Reading a nanobody interface against structural protein P5

The target is structural protein P5 from Alistipes indistinctus, or possibly one domain of it: MSNARGIRNNNPGNIRKDGSVWRGEVAGPDKSFKTFETMAWGIRAIYHLLNNYRLLYGCDTIEKMIRRWAPPEDGNDTESYISTVANLSGVPRTSRLTTTDRSVMEPIVRAMLRVETGMDVSAADYNQAWERFLKHKK

The starting nanobody, numbered sequentially along its chain: QVQLVESGGGLVQAGGSLRLSCAASGSTFRPYDMGWYRQAPGKQRDFLAVINKYGDTYYADSVKGRFTISRDNAKNTAYLQMNSLKVEDTAVYYCAAHRSARSEREYWGQGTQVTVSS

Co-folded model of the target and the binder:
Amino acid sequence: MSNARGIRNNNPGNIRKDGSVWRGEVAGPDKSFKTFETMAWGIRAIYHLLNNYRLLYGCDTIEKMIRRWAPPEDGNDTESYISTVANLSGVPRTSRLTTTDRSVMEPIVRAMLRVETGMDVSAADYNQAWERFLKHKK
Amino acid sequence: QVQLVESGGGLVQAGGSLRLSCAASGSTFRPYDMGWYRQAPGKQRDFLAVINKYGDTYYADSVKGRFTISRDNAKNTAYLQMNSLKVEDTAVYYCAAHRSARSEREYWGQGTQVTVSS
Repeated sequence: MSNARGIRNNNPGNIRKDGSVWRGEVAGPDKSFKTFETMAWGIRAIYHLLNNYRLLYGCDTIEKMIRRWAPPEDGNDTESYISTVANLSGVPRTSRLTTTDRSVMEPIVRAMLRVETGMDVSAADYNQAWERFLKHKK
Repeated sequence: QVQLVESGGGLVQAGGSLRLSCAASGSTFRPYDMGWYRQAPGKQRDFLAVINKYGDTYYADSVKGRFTISRDNAKNTAYLQMNSLKVEDTAVYYCAAHRSARSEREYWGQGTQVTVSS
């Protein structure tokens, strides 16, 4: 049985190619989705986007973030996604988030990764991803 | 490709109002989220307001109740109505168009100066 697409691409956020090249992005065989060199870079990309969601788009709660991340107009079951992330993370869906607070954001990203890929990844991947996010967050 | 041009900036006394416009050309901005930002000299660019492609709006606490963002997709234009202006609102104001939820592809205007005198 093959791994989920996001696991194979080290891109657990299933971030699409858009003509830009992101930190840790490498060439890969998937024609539609980005490939990262390591899972840590792929998780860092999720932290980076959610930080931008808060800072640039006013999306400072789970429900606002997930509505932007997986809008119902694109065919997603957004309400189920929001509920799953809130339940798994233990963070209420309307709580205001500080995207540089690892104790809040890592459970959220772990839940999102599980929704996107059906899998968990190592604690080491999350440790490295957070270090990289802080180093390159600007 | 989308090009953005801000207009409506200028000098205004504290307590006054201004309406900024952000006109898009090159293609329709309908599929984009439109935002307004400002930057005072020596400071980071601050988020003010966004109106997403579905019409939902979000505001920074510093401007909530005083500023109103809107969009007119038929005219390819976004607006920022600024009321009860304070000297602290003095800055260069920028609009931006943001494409796709999981993307960093974005377009920025050149900025328009707003100066609020006491």

Nothing here was measured in an experiment, so all structures and binding effects are computational predictions.

Is binding predicted to be tighter or looser after A101I, in the binder's CDR3? Looser. Ala101 packs against the target's Arg68, and its backbone hydrogen-bonds to the target's Tyr53. With isoleucine, the binder cannot be placed with confidence, so the explanation is tentative: a branched side chain may not fit where the loop runs so close to the target.

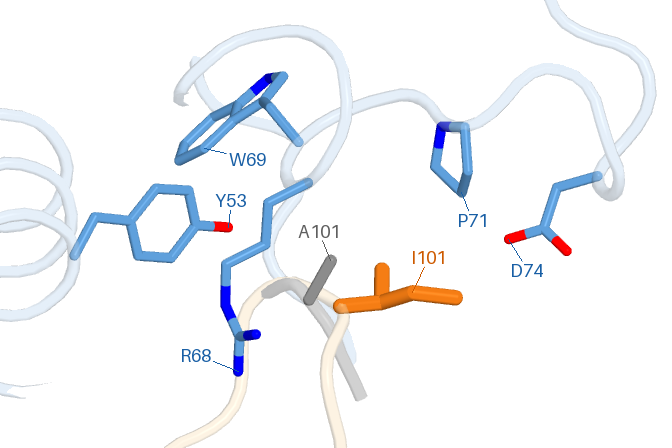
A101I beside the target's Tyr53, Arg68 and Trp69, with the old side chain gray, the new one orange and the target's residues blue. In every panel, a dashed line is a polar contact in that particular model; the text goes by what most predictions agree on, which may be fewer bonds.

Is the H98W variant expected to bind more strongly or more weakly than the parent sequence, the best design so far? More weakly. His98, in CDR3, both packs on and hydrogen-bonds to the target's Tyr57. Tryptophan gives no reliable pose, though its larger ring could plausibly spoil that pairing.

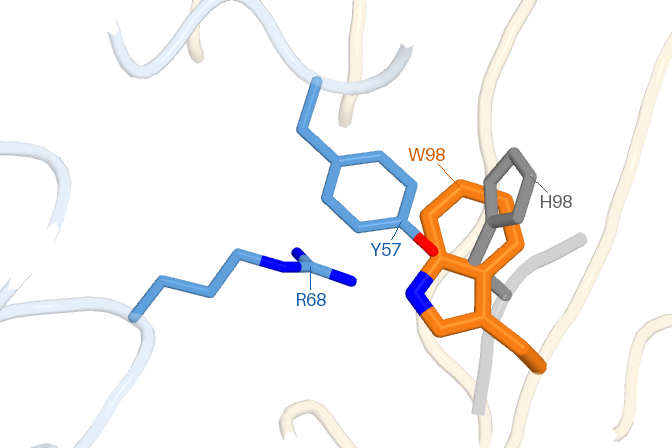
H98W near the target's Tyr57 and Arg68.

What do Y58N in CDR2 and E104L in CDR3 together do to the modelled strength of the complex? They strengthen it greatly, and both enter the parent sequence. Tyr58 simply rests on the target's Lys64. Asn58 keeps that contact, packs on the target's Gly58, and hydrogen-bonds to Lys64 and to the backbone of Tyr57 and Gly58.

The binder's Glu104 lies against the target's Trp22 and His48, hydrogen-bonding to the latter, whereas Leu104 packs on the target's Trp22, Leu49 and Asn52. A nonpolar side chain probably suits this partly hydrophobic patch better than a charge does. The gain comes even though the binder's Asp56 now lies near the target's like-charged Glu73, and neither substitution can claim the credit alone.

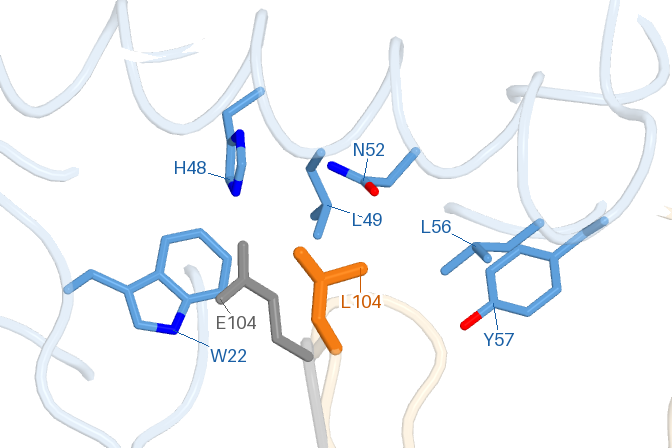
E104L among the target's Trp22, His48, Leu49 and Asn52.

Is pairing L104W with R105N in CDR3 predicted to improve binding, or is it a liability? It's a liability. Trp104 still touches the target's Trp22 and Asn52 but trades Leu49 for Leu56, and its backbone hydrogen-bonds to Asp18. Asn105 adds hydrogen bonds to the same Asp18, on which Arg105 only packs. Tryptophan may be too bulky to settle against Leu49, but this trial cannot separate the two substitutions.

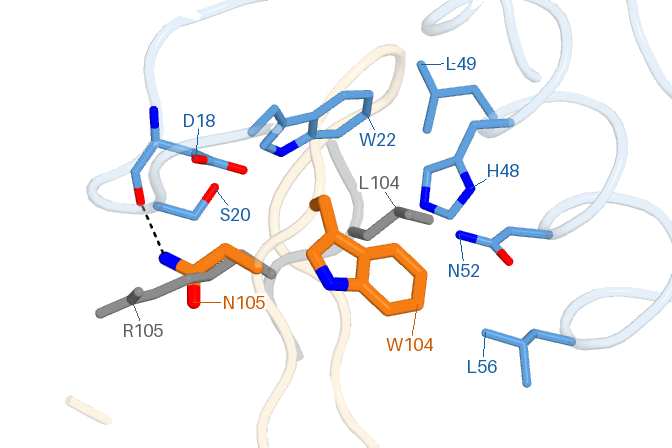
L104W and R105N near the target's Asp18, Trp22, Leu49, Asn52 and Leu56.

How would you classify the computed effect of R102M on affinity: enhancing, neutral or detrimental? Detrimental. Arg102, in CDR3, packs on the target's Trp69, hydrogen-bonds to the backbone of Gly13 and Trp69, and forms a salt bridge with Glu116. Methionine is long and flexible enough to pack on the target's Ile15 and Trp69, but it lacks the charged, hydrogen-donating tip, which is probably what it misses here.

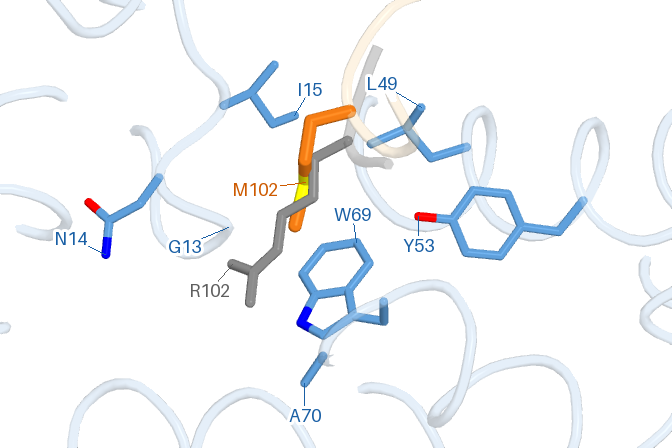
R102M beside the target's Gly13, Ile15 and Trp69.

Should we expect tighter or looser binding after D33E in CDR1 and Y54H in CDR2? Looser. Glu33 preserves the salt bridge that Asp33 makes with the target's Arg68. His54 packs on the target's Glu73, as Tyr54 does, and adds a hydrogen bond to it. Meanwhile the binder's Asp56 loses its salt bridge with the target's Arg67, but also escapes the repulsion from Glu73. These mixed changes do not clearly explain the decline or assign it to either substitution.

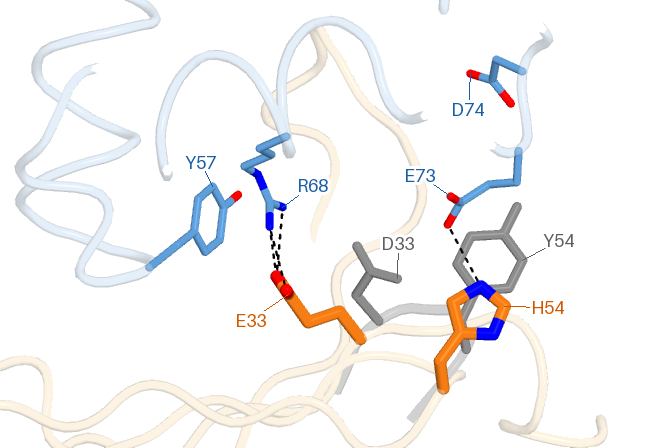
D33E and Y54H near the target's Arg68 and Glu73.

Is the Y54R variant a stronger or weaker predicted binder than the parent sequence? Neither, it is about on par, and Tyr54 stays. Arg54 adds a salt bridge to the packing on the target's Glu73, and the binder's Lys53 and Ala101 pick up contacts with Glu73 and Pro71, respectively. However, the binder's Asp56 moves away from both Arg67 and Glu73, and Asn58 loses its hydrogen bond to the target's Gly58. The gains and losses seem to cancel.

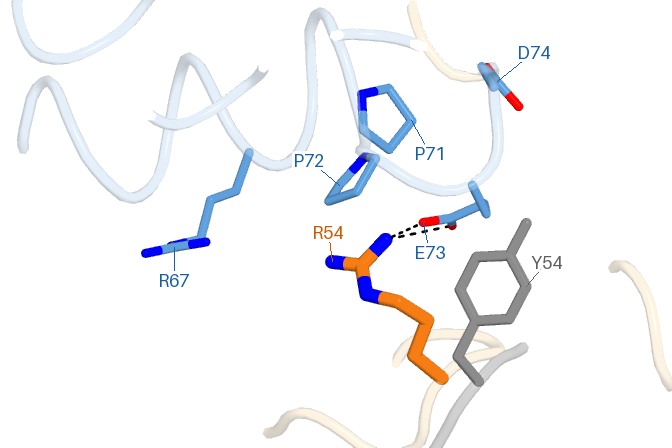
Y54R beside the target's Arg67, Pro71 and Glu73.

What does R102V do to the computed strength of the complex? It weakens it sharply. Valine packs on the target's Trp22 and Leu49 and makes none of arginine's contacts with Gly13, Trp69 or Glu116. The effects spread: the binder's Asp33 and His98 gain contacts with the target's Tyr57 and Leu56, respectively, while Tyr54 and Asp56 let go of Glu73 and Arg67. A short nonpolar side chain apparently cannot anchor the loop in the same way.

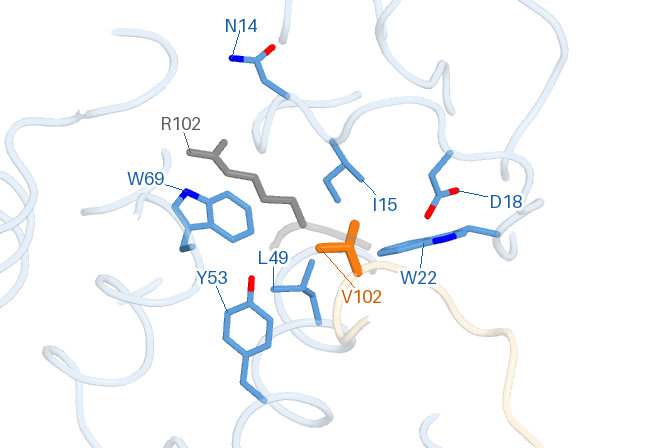
R102V among the target's Trp22, Leu49 and Trp69.

Does D33S improve modelled binding, or is it a liability? It's a serious liability. Asp33 forms a salt bridge with the target's Arg68, which the short, neutral serine hardly reaches. The binder's His98 also loses its hydrogen bond to the target's Tyr57, suggesting that the charge pair helps hold neighboring contacts in position.

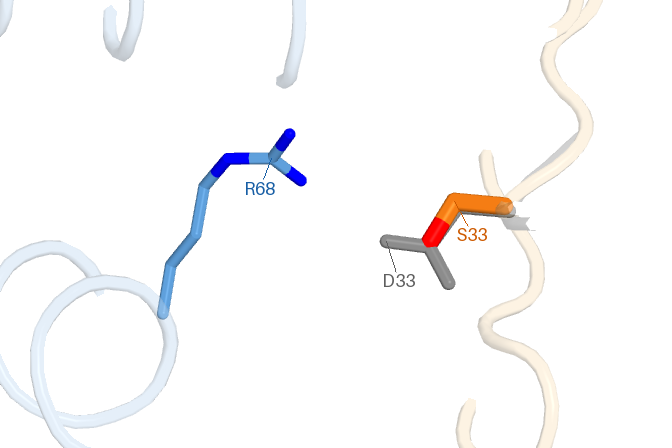
D33S opposite the target's Arg68.

Is the predicted effect of R102Y on affinity enhancing, neutral or detrimental? Strongly detrimental. Tyrosine retains a hydrogen bond to the backbone of the target's Trp69, but gives up the packing on that residue, the bond to Gly13 and the salt bridge with Glu116. The binder's Leu104 also leaves the target's Leu49, while His98 gains contact with Leu56. A hydroxyl on a rigid ring seems a poor replacement for arginine's flexible reach and positive charge.

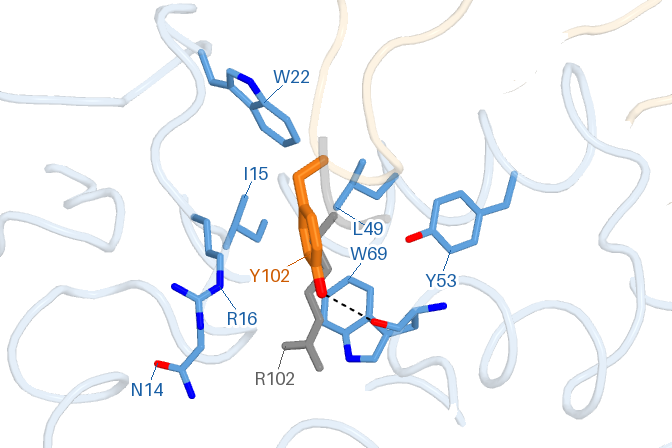
R102Y near the target's Ile15, Leu49 and Trp69.

Does the prediction point to tighter or looser binding after H98Y? Much looser. Tyr98 still packs on the target's Tyr57, but histidine's hydrogen bond is gone. Together with the tryptophan trial, this suggests that an aromatic ring is not enough, and that histidine's compact shape and ring nitrogens matter.

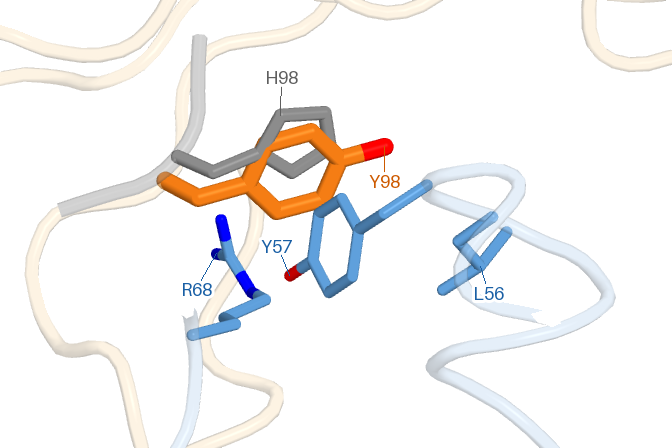
H98Y beside the target's Leu56, Tyr57 and Arg68.

Would the R102I variant be a stronger or weaker binder than the parent sequence in the model? Far weaker. Like valine, isoleucine settles on the target's Trp22 and Leu49 and abandons arginine's partners, and here the binder's pose shifts. Again the binder's Asp33 and His98 gain contacts around the target's Tyr57 and Leu56, while Tyr54 and Asp56 lose theirs. Every replacement tried removes the salt bridge with Glu116 and the bond to Gly13, so those polar links are the likely common cause.

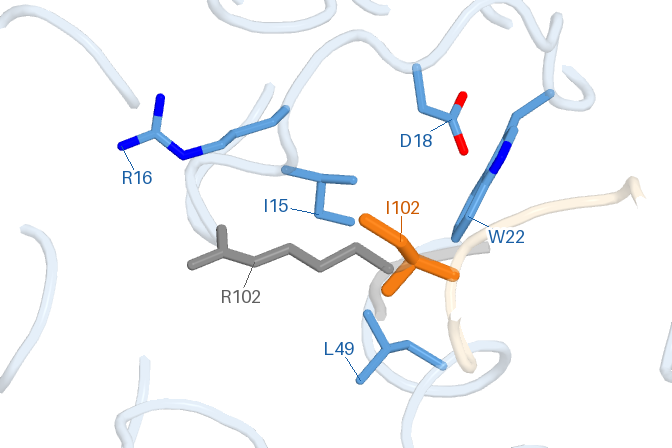
R102I near the target's Ile15, Trp22 and Leu49, with the old binder laid onto the new pose.

What does N52G, in the binder's CDR2, do to the predicted strength of the complex? Nothing notable, and the substitution is not kept. Neither asparagine nor glycine makes a lasting contact with the target, so there is little to lose directly. Elsewhere, the binder's Asp56 moves clear of the target's Glu73 and Ser103 stops packing on Asp18, with no evident net effect.

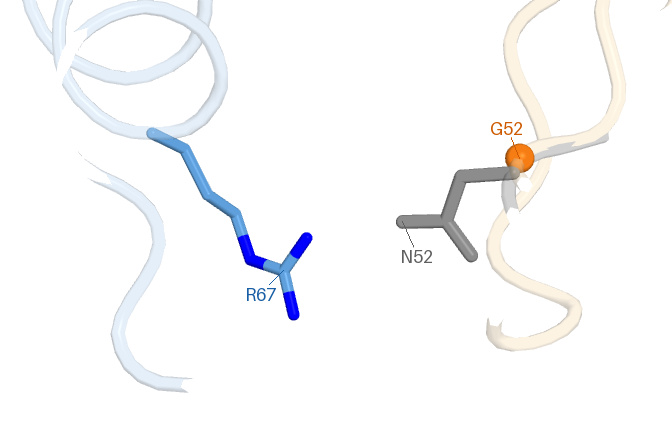
N52G near the target's Arg67.

Is N58D expected to help binding, or is it a liability? It's a major liability. Asn58 hydrogen-bonds to the target's Lys64 and to the backbone of Tyr57 and Gly58. Aspartate has nearly the same shape and might seem a good partner for lysine, yet it yields no trustworthy pose. One possible reason is that its carboxylate cannot donate hydrogen bonds to backbone carbonyls as an amide can.

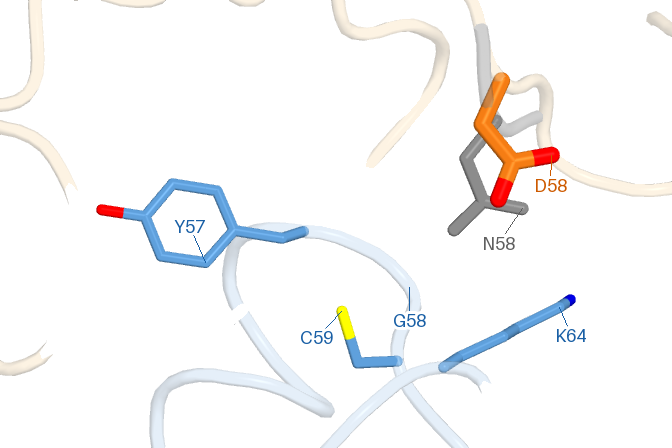
N58D beside the target's Tyr57, Gly58 and Lys64.

Would you call the modelled effect of R105E on affinity enhancing, neutral or detrimental? Enhancing, and it joins the parent sequence. Arg105 packs on the target's Asp18, whereas Glu105 has no persistent target contact. The CDR3 loop adjusts: Ala101 now packs on the target's Trp69, and the backbone hydrogen bond to Tyr53 passes from Ala101 to Arg102. The binder's Ser103 and Leu104 lose their packing on the target's Asp18 and Asn52, respectively. The benefit may come from this rearrangement, but the contacts alone do not account for it.

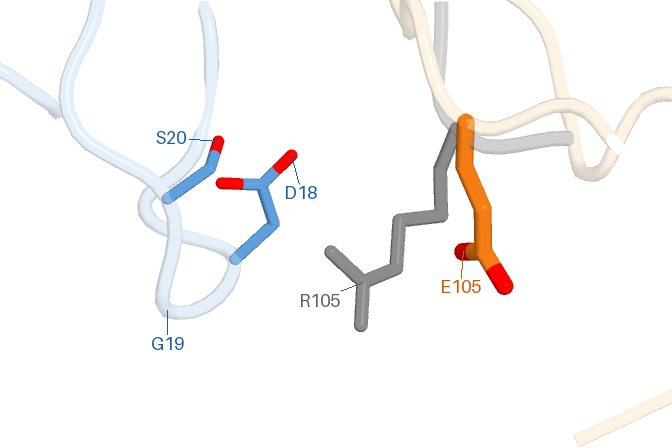
R105E near the target's Asp18, Gly19 and Ser20.

Is binding computed to be tighter or looser after A101G? Tighter, and the substitution is kept. Glycine gives up alanine's packing on the target's Trp69 and takes the backbone hydrogen bond to Tyr53 back from Arg102. With no side chain and more backbone freedom, it may let the loop sit more comfortably against the target. That reading also fits the poorer result with isoleucine.

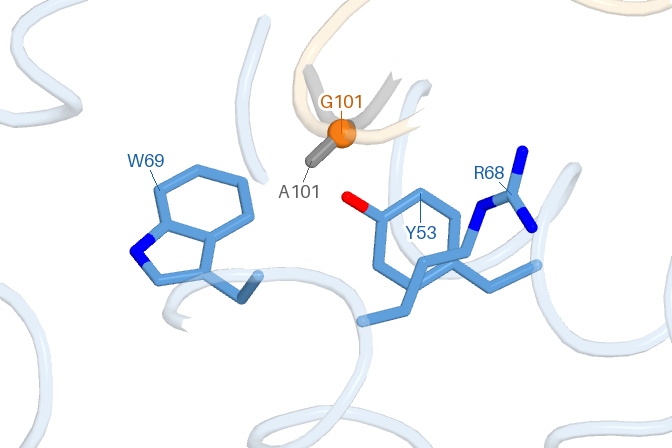
A101G beside the target's Tyr53, Arg68 and Trp69.

The best design overall carries Y58N, A101G, E104L and R105E. It is predicted to bind far better than the starting nanobody, with a confidently modelled interface.

Its sequence is: QVQLVESGGGLVQAGGSLRLSCAASGSTFRPYDMGWYRQAPGKQRDFLAVINKYGDTNYADSVKGRFTISRDNAKNTAYLQMNSLKVEDTAVYYCAAHRSGRSLEEYWGQGTQVTVSS

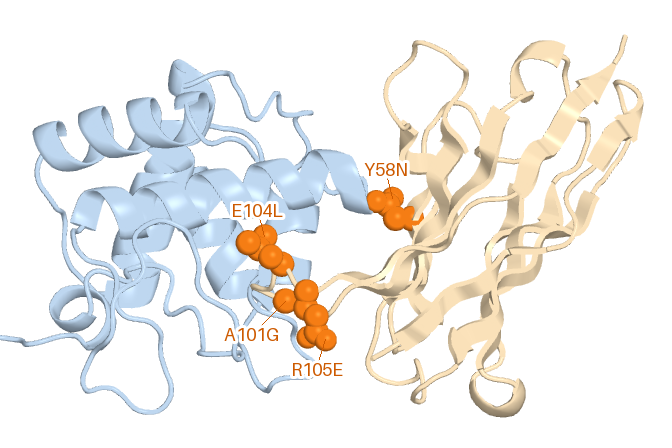
The final complex, with the target pale blue, the binder pale orange and the side chains that differ from the start shown as orange spheres.

So what does this target want from a binder? The predictions favor arginine at binder position 102 to reach the target's Gly13, Trp69 and Glu116, aspartate at 33 to pair with Arg68, and histidine at 98 to meet Tyr57. They favor glycine at 101, where the backbone bonds to the target's Tyr53, and glutamate over arginine at 105, probably for indirect reasons. They also favor asparagine at 58, against the backbone of the target's Tyr57 and Gly58, together with leucine at 104, against Trp22, His48 and Leu49.

The binder's Tyr37, Phe47 and Val50 cover the target's stretch from Leu56 to Gly58, and Asp61 pairs with the target's Arg96, though no trial tests these positions. Binder positions 52 and 54 tolerate glycine and arginine, respectively, without predicted gain. The predictions argue against removing the charge at 33 or 102, placing a larger ring at 98 or a bulky branched side chain at 101, and turning the amide at 58 into an acid.